# Fitting a nanobody to a surface of tryptophans and charges

How does a protein grip a surface where large aromatic rings sit among charged side chains? The rings offer nonpolar area to bury, while the charges are comfortable in water and costly to take out of it. That is the problem posed by our target, a nitroreductase family deazaflavin-dependent oxidoreductase from Intrasporangiaceae. Every effect we discuss is read from a score given to a computationally predicted interface, and none has been confirmed by experiment.

Here is the target: MDVTDLRPTGSCELTTTGRRSGAGRRIEIWYVVVDGEVVVTGTPGRRDWLANLRADPRARLHLTGPERDVDVVATEVTDPAARRALVREIWRVQPWYSRQGHSLDSWVARAPIVTLRRAESRAA

And here is the starting nanobody: EVQLVESGGGLVQPGGSLTLSCAASGFTVSTNFNAWYRQAPGKKRELVAGIFPRGGTFYMDSVKGRFTISRDNAKNSVYLQMNSLRAEDTAVYYCATFLQVFLTEINVWGQGTLVTVSS

Folding the sequences together gives this model.
Amino acid sequence: MDVTDLRPTGSCELTTTGRRSGAGRRIEIWYVVVDGEVVVTGTPGRRDWLANLRADPRARLHLTGPERDVDVVATEVTDPAARRALVREIWRVQPWYSRQGHSLDSWVARAPIVTLRRAESRAA
Amino acid sequence: EVQLVESGGGLVQPGGSLTLSCAASGFTVSTNFNAWYRQAPGKKRELVAGIFPRGGTFYMDSVKGRFTISRDNAKNSVYLQMNSLRAEDTAVYYCATFLQVFLTEINVWGQGTLVTVSS
Repeated sequence: MDVTDLRPTGSCELTTTGRRSGAGRRIEIWYVVVDGEVVVTGTPGRRDWLANLRADPRARLHLTGPERDVDVVATEVTDPAARRALVREIWRVQPWYSRQGHSLDSWVARAPIVTLRRAESRAA
Repeated sequence: EVQLVESGGGLVQPGGSLTLSCAASGFTVSTNFNAWYRQAPGKKRELVAGIFPRGGTFYMDSVKGRFTISRDNAKNSVYLQMNSLRAEDTAVYYCATFLQVFLTEINVWGQGTLVTVSS
């Protein structure tokens, strides 16, 4: 995904497919850019958007400044070592996440962490 | 000057309801991420619910389905509707705002309003 005109973090919206309804579920969320990739995350705990992405990883990312919609495929980060490294970068880019009373170990164990990459519309 | 003033706390029985209010001045609530936090005696402050600039909402697991965050842009106010209250919801509740664009910390807190859930 081209991130050259994105701020390192900001607000966006994400449309997932509801795992029960099949309908689009549009939510507001923050993004963080780490190593040229768009990451969506949250404090440790369950998230409907993660459950939806586990069932169907296709989603649409709605960006502002400039406004554009991007079809994306989600990948959940599951390896504990990868999660730990990524959480440290997420906290550096958006320090608010580090200040909500959850330890690094709790984030590694239980935070929702997903990378979003542009869906290939013309390539097999 | 940015200010947040909470109200609506009180004593309520288990299963009861309360509505907390947060009147904001010095900024427009619809431009910020606004949140309710709570702190029970002897515990760390924790994020309870938040509302994003476009109206999207977030809830901690233990309150989801029972609490509703909302706002009224005309009154420049944020609310927390608390239903099906439990003893573990007893805490001082704080309204807070996170200033837009690369915010690194919550800048403004209200004074807090006490909610006591006791039979």

We number residues sequentially along each chain, without an antibody numbering scheme. On the target, strands carry Glu13, Glu28, Ile29 and Trp30, helices carry Trp96, Arg99 and Arg110, and loops supply Gly45, Arg46, Arg47, Gln94 and Gln100. The nanobody meets this site with its three binding loops, CDR1 to CDR3, and part of its framework. Each mutant is made from the best design so far, which we call the incumbent, and is judged against it.

## CDR3, CDR1 and the target's tryptophans

We begin in the binder's CDR3 with Val101 to Gln, where the valine has no consistent partner on the target. By the score, this mutant is level with the incumbent, so valine stays. The glutamine finds no lasting contact either, which probably explains why exchanging a nonpolar side chain for a polar one matters so little.

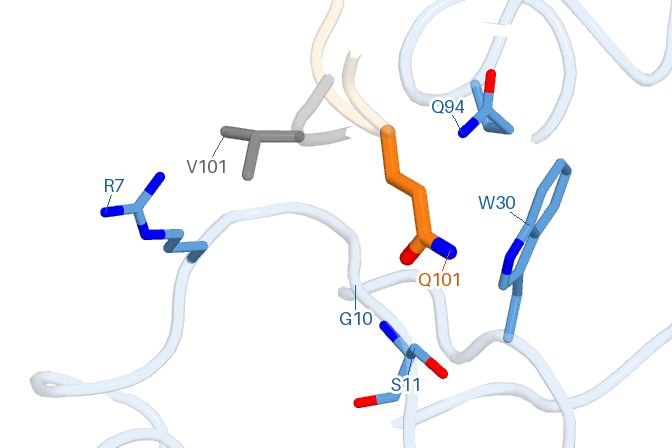
Binder Val101 to Gln, with the old side chain in gray, the new one in orange, and target residues including Trp30 and Gln94 in blue. Each close-up shows one of several predicted models, with close polar atoms joined by dashes; the text counts only contacts that most of the models share.

In CDR1 we take Phe33 to Arg, replacing a ring that rests against the target's Trp30 and Trp96. The mutant is far inferior by the score. The prediction cannot place it reliably, so we have no new contacts to inspect. A plausible reading is that the tryptophans need a broad nonpolar partner, and that a flexible, charged chain is a poor stand-in.

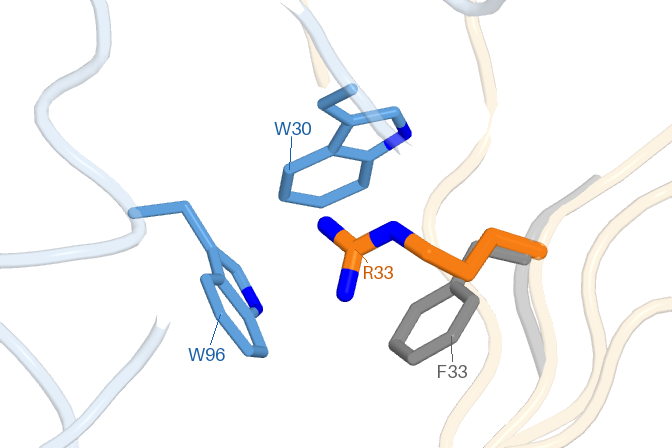
Binder Phe33 to Arg, laid onto the earlier design's pose beside target Trp30 and Trp96.

## CDR2 along the target's strands

Next comes Pro53 to Arg, at a binder position that only grazes the target's Glu28. This one is inferior by the score, and its placement is uncertain. So slight a contact hardly explains the loss. Proline restricts the backbone, however, and may help hold its CDR2 neighbors in position.

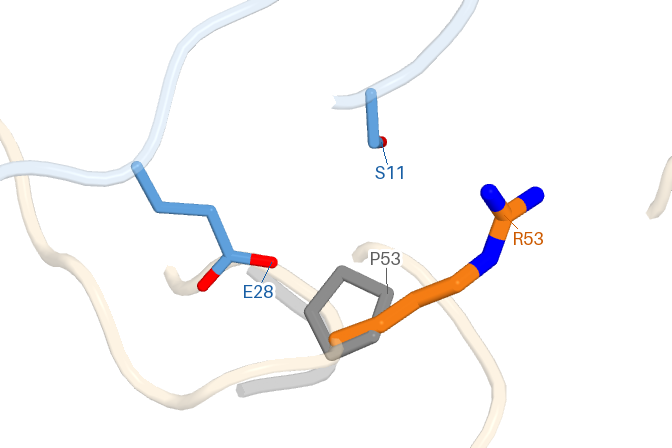
Binder Pro53 to Arg, overlaid on the earlier pose with target Ser11 and Glu28.

One step along the binder, we change Arg54 to His. The arginine lies against the target's Glu13 and Glu28, forms a salt bridge with Glu13 and has a backbone hydrogen bond to Glu28, although it also sits near the like charge of target Arg26. The score puts the mutant down as far inferior, and no dependable binding geometry emerges. Histidine is shorter and mostly neutral, so it probably cannot keep the salt bridge, and any relief from repulsion seems too small to compensate.

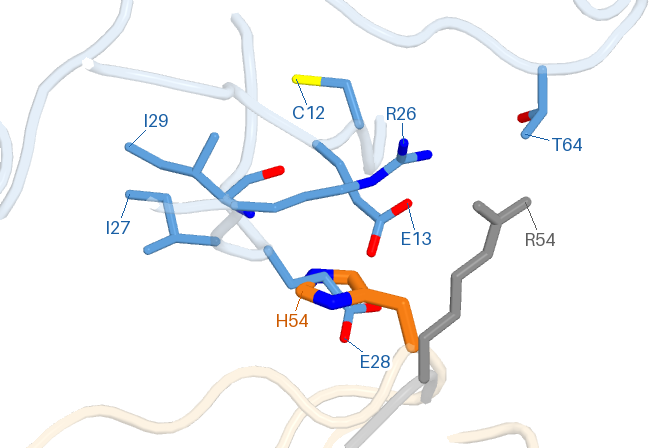
Binder Arg54 to His, overlaid on the earlier pose among target residues including Glu13, Arg26 and Glu28.

Now consider Phe52 to Lys. This binder ring lies across the target's Glu28, Ile29 and Trp30, a stretch with both acidic and nonpolar character. The result is far inferior by the score, with no trustworthy model of the complex. Lysine could in principle pair with the glutamate, but that possibility apparently does not replace a flat ring lying on the strand.

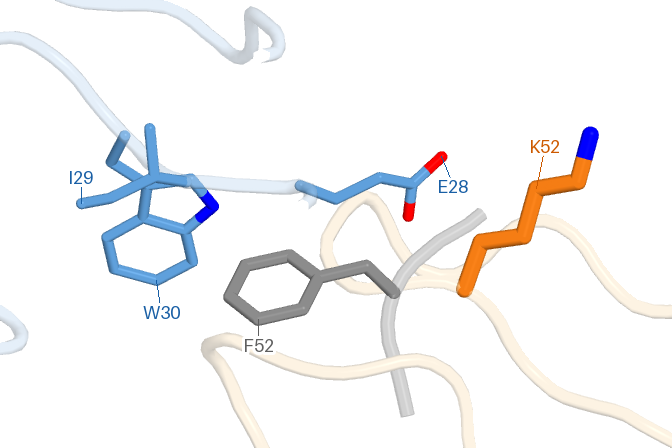
Binder Phe52 to Lys, shown with target Glu28, Ile29 and Trp30.

What about the opposite charge against those same target residues, Phe52 to Asp? It too is far inferior by the score, and the prediction settles on no clear arrangement. Aspartate offers little nonpolar surface and would bring a negative charge near the target's Glu28, both likely liabilities.

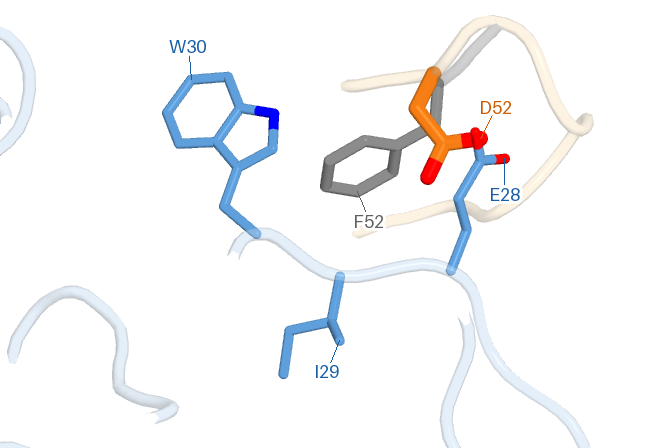
Binder Phe52 to Asp, laid onto the earlier pose next to target Glu28, Ile29 and Trp30.

Phe52 to Leu exchanges the ring on that strand for a branched hydrocarbon. Again the mutant is far inferior by the score and cannot be positioned with confidence. Being nonpolar is evidently not enough, and we can infer that the size or flat shape of phenylalanine matters.

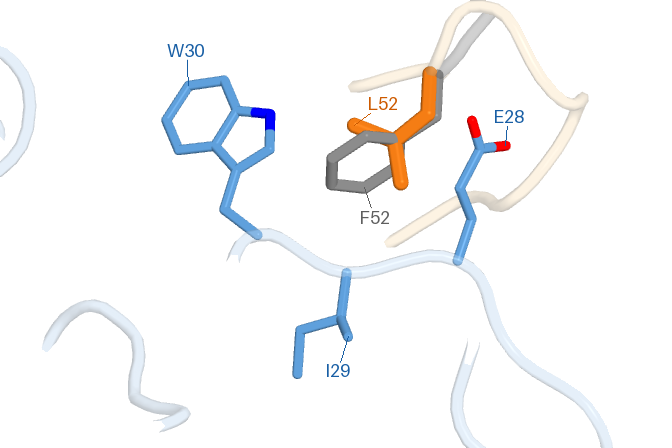
Binder Phe52 to Leu, superimposed on the earlier pose with target Glu28, Ile29 and Trp30.

## CDR3 beside the target's helix

Back in CDR3, Ile106 to Val trims one carbon from a binder residue that has no persistent contact with the target. By the score the mutant is far inferior, and its binding mode is unresolved. The contacts do not explain this. Isoleucine might support the loop's own shape, but that is conjecture.

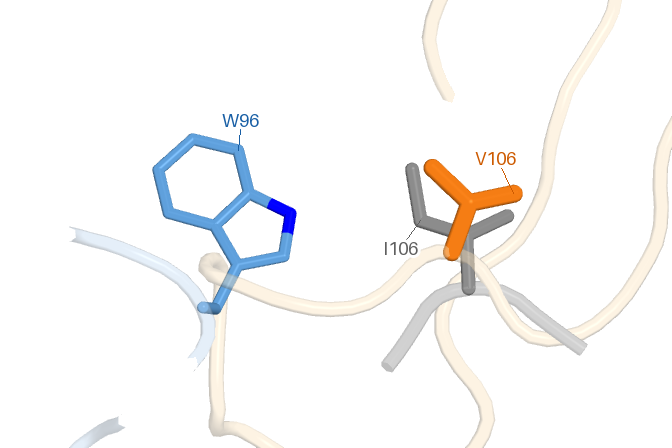
Binder Ile106 to Val, overlaid on the earlier pose with target Trp96.

Next door we change Asn107 to Asp, another binder residue without a stable target partner. This mutant is superior by the score and becomes the incumbent. The aspartate forms a salt bridge with the target's Arg99. Since asparagine and aspartate are nearly the same size and shape, the added negative charge is the likely source of the gain.

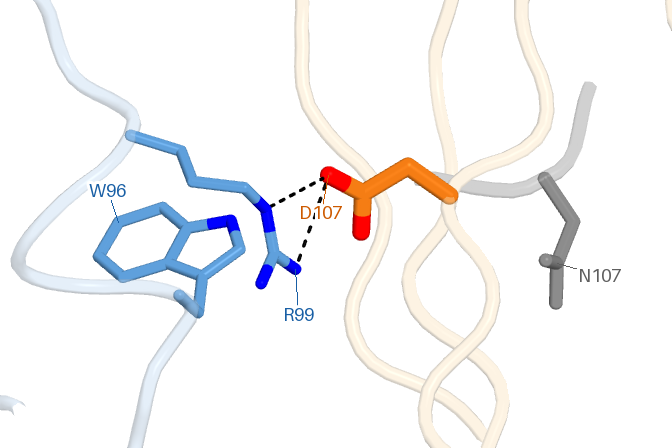
Binder Asn107 to Asp, shown with target Trp96 and Arg99.

## CDR2 and CDR1, across strand and loop

With Asp107 in place, we take Phe52 to Arg, again at the ring covering target Glu28, Ile29 and Trp30. The mutant proves far inferior by the score, with no reliable pose. Arginine does have a flat end group, but it is charged and sits on a long flexible chain, so it probably cannot reproduce the fit of the phenyl ring.

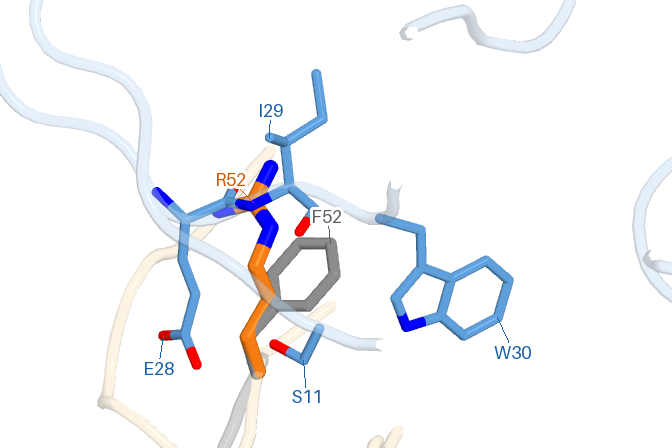
Binder Phe52 to Arg, laid onto the earlier pose with target Ser11, Glu28, Ile29 and Trp30.

Farther along CDR2, the substitution is Phe58 to Asp, where the ring leans on the target's Arg47. By the score this mutant is far superior, and we carry it forward. The aspartate still lies against Arg47 and now forms a salt bridge with it. Nearby, the binder's framework residues Asp61 and Lys64 gain hydrogen bonds to the backbone of target Arg46. An aromatic ring can be a reasonable partner for arginine, but here a small complementary charge seems to suit it better, perhaps also letting the framework settle against the loop.

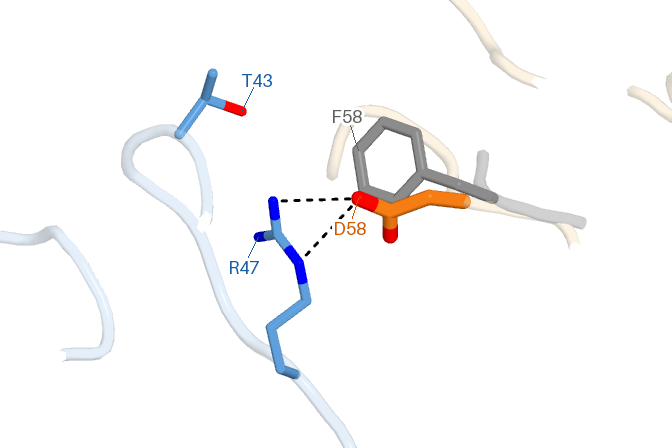
Binder Phe58 to Asp, shown with target Thr43 and Arg47.

On this incumbent we revisit CDR1 with Phe33 to Pro, at the ring that contacts target Trp30 and Trp96. The outcome is far inferior by the score, and the model of the complex is unreliable. Proline has much less reach and may also distort the backbone. It shares little chemistry with the arginine we saw here, so loss of the aromatic ring is the simplest explanation for both results.

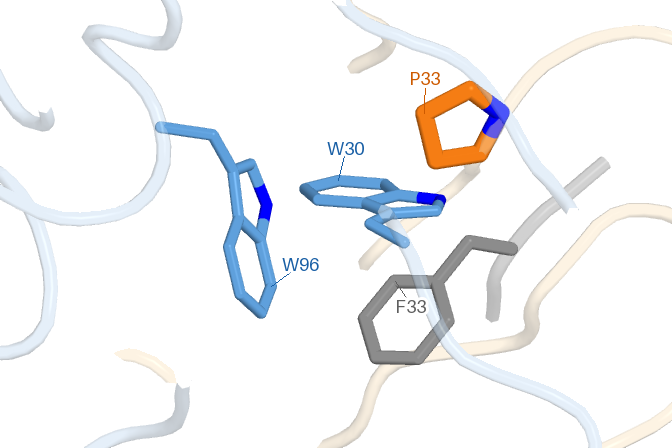
Binder Phe33 to Pro, shown with target Trp30 and Trp96.

Gly56 to Asp adds a side chain where the binder has only a backbone hydrogen bond to target Glu28. The score is essentially unchanged, and the incumbent keeps its glycine. The aspartate preserves that bond, touches target Ile27 and Glu28, and hydrogen bonds to the backbone of Glu28, while sitting close to its negative charge. Elsewhere, binder Val101 gains contact with target Trp30 and a backbone hydrogen bond to Gln94, but binder Phe52 loses target Ile29, and binder Asp107 loses its salt bridge to Arg99. These gains and losses may simply cancel.

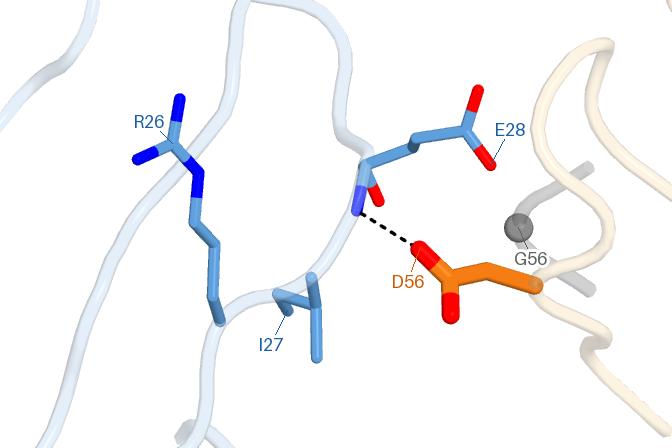
Binder Gly56 to Asp, shown with target Arg26, Ile27 and Glu28.

Phe52 to Arg now comes up in a binder that carries Asp58 as well as Asp107. The ring being replaced still spans target Glu28, Ile29 and Trp30. Once more the mutant is far inferior by the score and has no convincing placement. The added salt bridge at the target's loop apparently cannot make up for losing the ring on its strand.

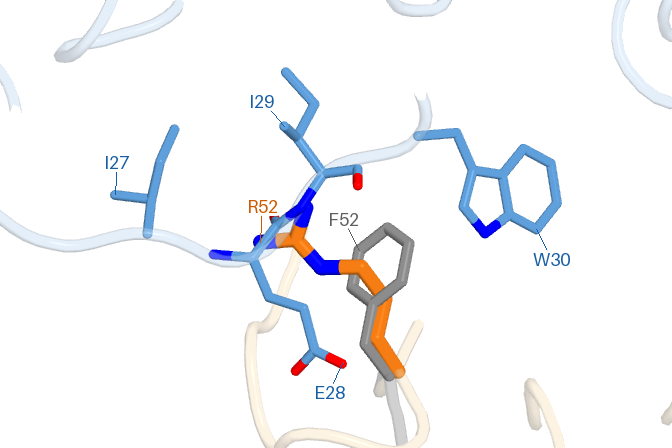
Binder Phe52 to Arg, superimposed on the earlier pose with target Ile27, Glu28, Ile29 and Trp30.

## CDR3 facing the target's Trp96 and Arg99

We turn to Phe98 to Leu. In the incumbent, this binder ring contacts target Trp96, though in the starting design it also reaches Trp30. The mutant is superior by the score and takes over as incumbent. Leucine touches both tryptophans, and binder Glu105 gains a hydrogen bond to target Gln94. The smaller, branched side chain may fit this space more easily and let CDR3 adjust. Notice that the same exchange has the opposite effect at binder position 52, so the surroundings matter as much as the type of substitution.

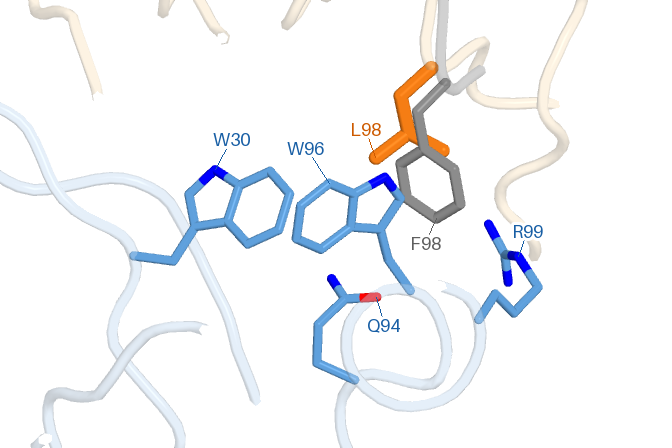
Binder Phe98 to Leu, shown with target Trp30, Gln94, Trp96 and Arg99.

Asp107 to Leu puts a nonpolar side chain near the target's Trp96, in place of the aspartate that pairs with Arg99. By the score, the mutant is far inferior. The leucine only brushes Trp96, and although binder Tyr37 gains a hydrogen bond to that tryptophan, the salt bridge is gone. Together with the asparagine comparison, this suggests that negative charge is what counts here, and Asp107 stays.

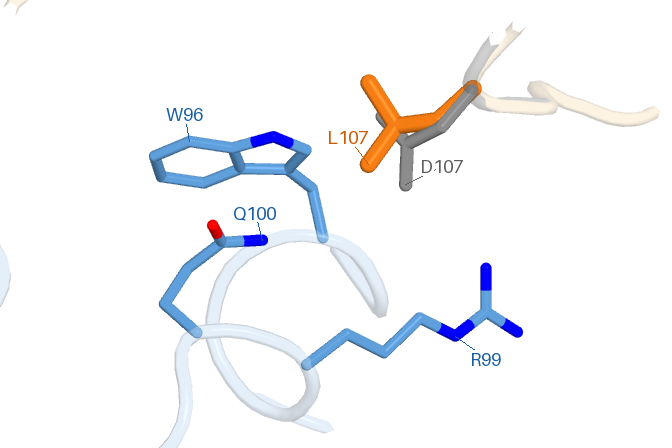
Binder Asp107 to Leu, shown with target Trp96, Arg99 and Gln100.

## CDR2 facing the target's Glu28 and Arg47

With Gly56 to Tyr, we place a large ring at the binder position whose backbone bonds to target Glu28. Mutant and incumbent are comparable by the score, so glycine remains. Tyrosine keeps the backbone bond and lies against target Ile27 and Glu28, while binder Phe52 again loses touch with Ile29. As with aspartate, a side chain here seems to gain contact at some cost to its neighbor.

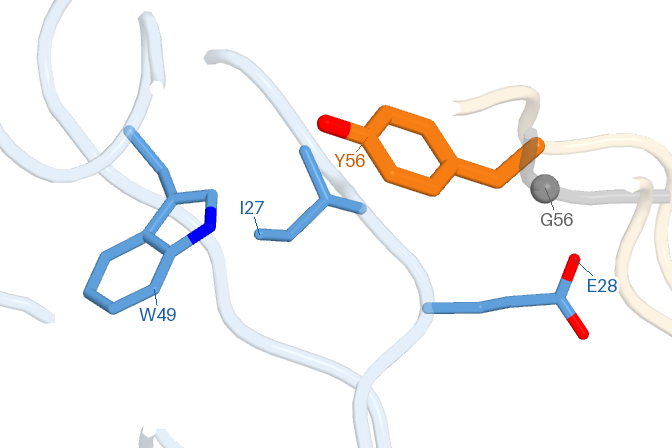
Binder Gly56 to Tyr, shown with target Ile27, Glu28 and Trp49.

Asp58 to Ile swaps in a branched hydrocarbon for the binder residue that lies against target Arg47 and pairs with its charge. This mutant is far inferior by the score and is set aside. The nanobody adopts a different pose, with the isoleucine against target Trp30 and Trp96. We can infer that the salt bridge helps set the binder's orientation, and that the new nonpolar contacts do not repay its loss.

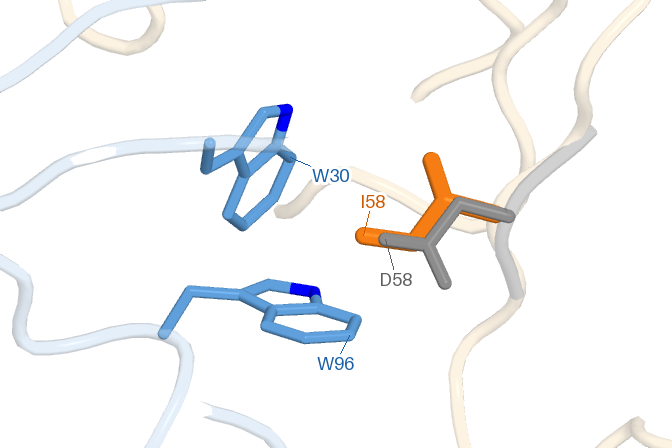
Binder Asp58 to Ile, with the old binder laid onto the new pose beside target Trp30 and Trp96.

## The interface as a whole

The best design of the series combines Phe58 to Asp, Phe98 to Leu and Asn107 to Asp. It is far superior to the starting nanobody by the score, and its interface is predicted with confidence.

Its sequence is: EVQLVESGGGLVQPGGSLTLSCAASGFTVSTNFNAWYRQAPGKKRELVAGIFPRGGTDYMDSVKGRFTISRDNAKNSVYLQMNSLRAEDTAVYYCATLLQVFLTEIDVWGQGTLVTVSS

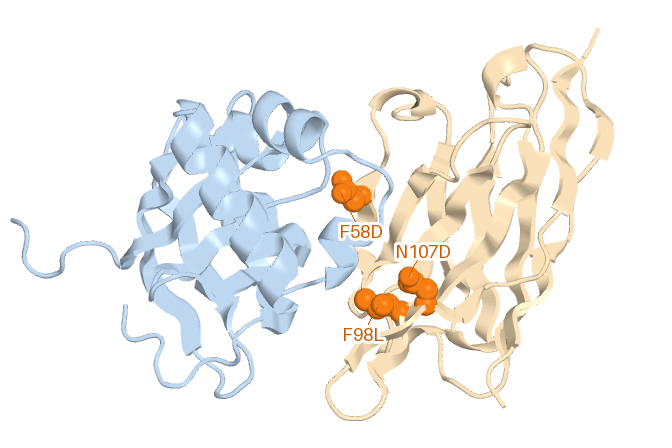
The whole final complex, with the target in pale blue, the binder in pale orange, and the side chains that differ from the start as orange spheres.

So what does this target want from a binder? The predictions favor a nonpolar center with closely matched shapes. Binder Phe33 and Leu98 meet the target's Trp30 and Trp96, binder Phe52 covers the strand from Glu28 to Trp30, and framework Leu47 also touches Trp96. Phenylalanine is preferred over every alternative tried at positions 33 and 52, whereas leucine does better at 98.

Around that center, the predictions favor complementary charges: binder Arg54 for target Glu13, binder Asp58 for target Arg47, and binder Asp107 for target Arg99. The model also pairs binder Asp61 with target Arg110, and shows hydrogen bonds from binder Tyr37, Lys64 and Glu105 to target Gln100, the Arg46 backbone and Gln94, respectively, though no substitution tests these directly.

Binder positions 56 and 101 tolerate the changes tried, without benefit. To preserve predicted binding, avoid replacing the rings at 33 and 52, and avoid neutral side chains at 54, 58 and 107. Keep Pro53 and Ile106 as well, since in these predictions even a residue with little or no target contact can matter to the interface.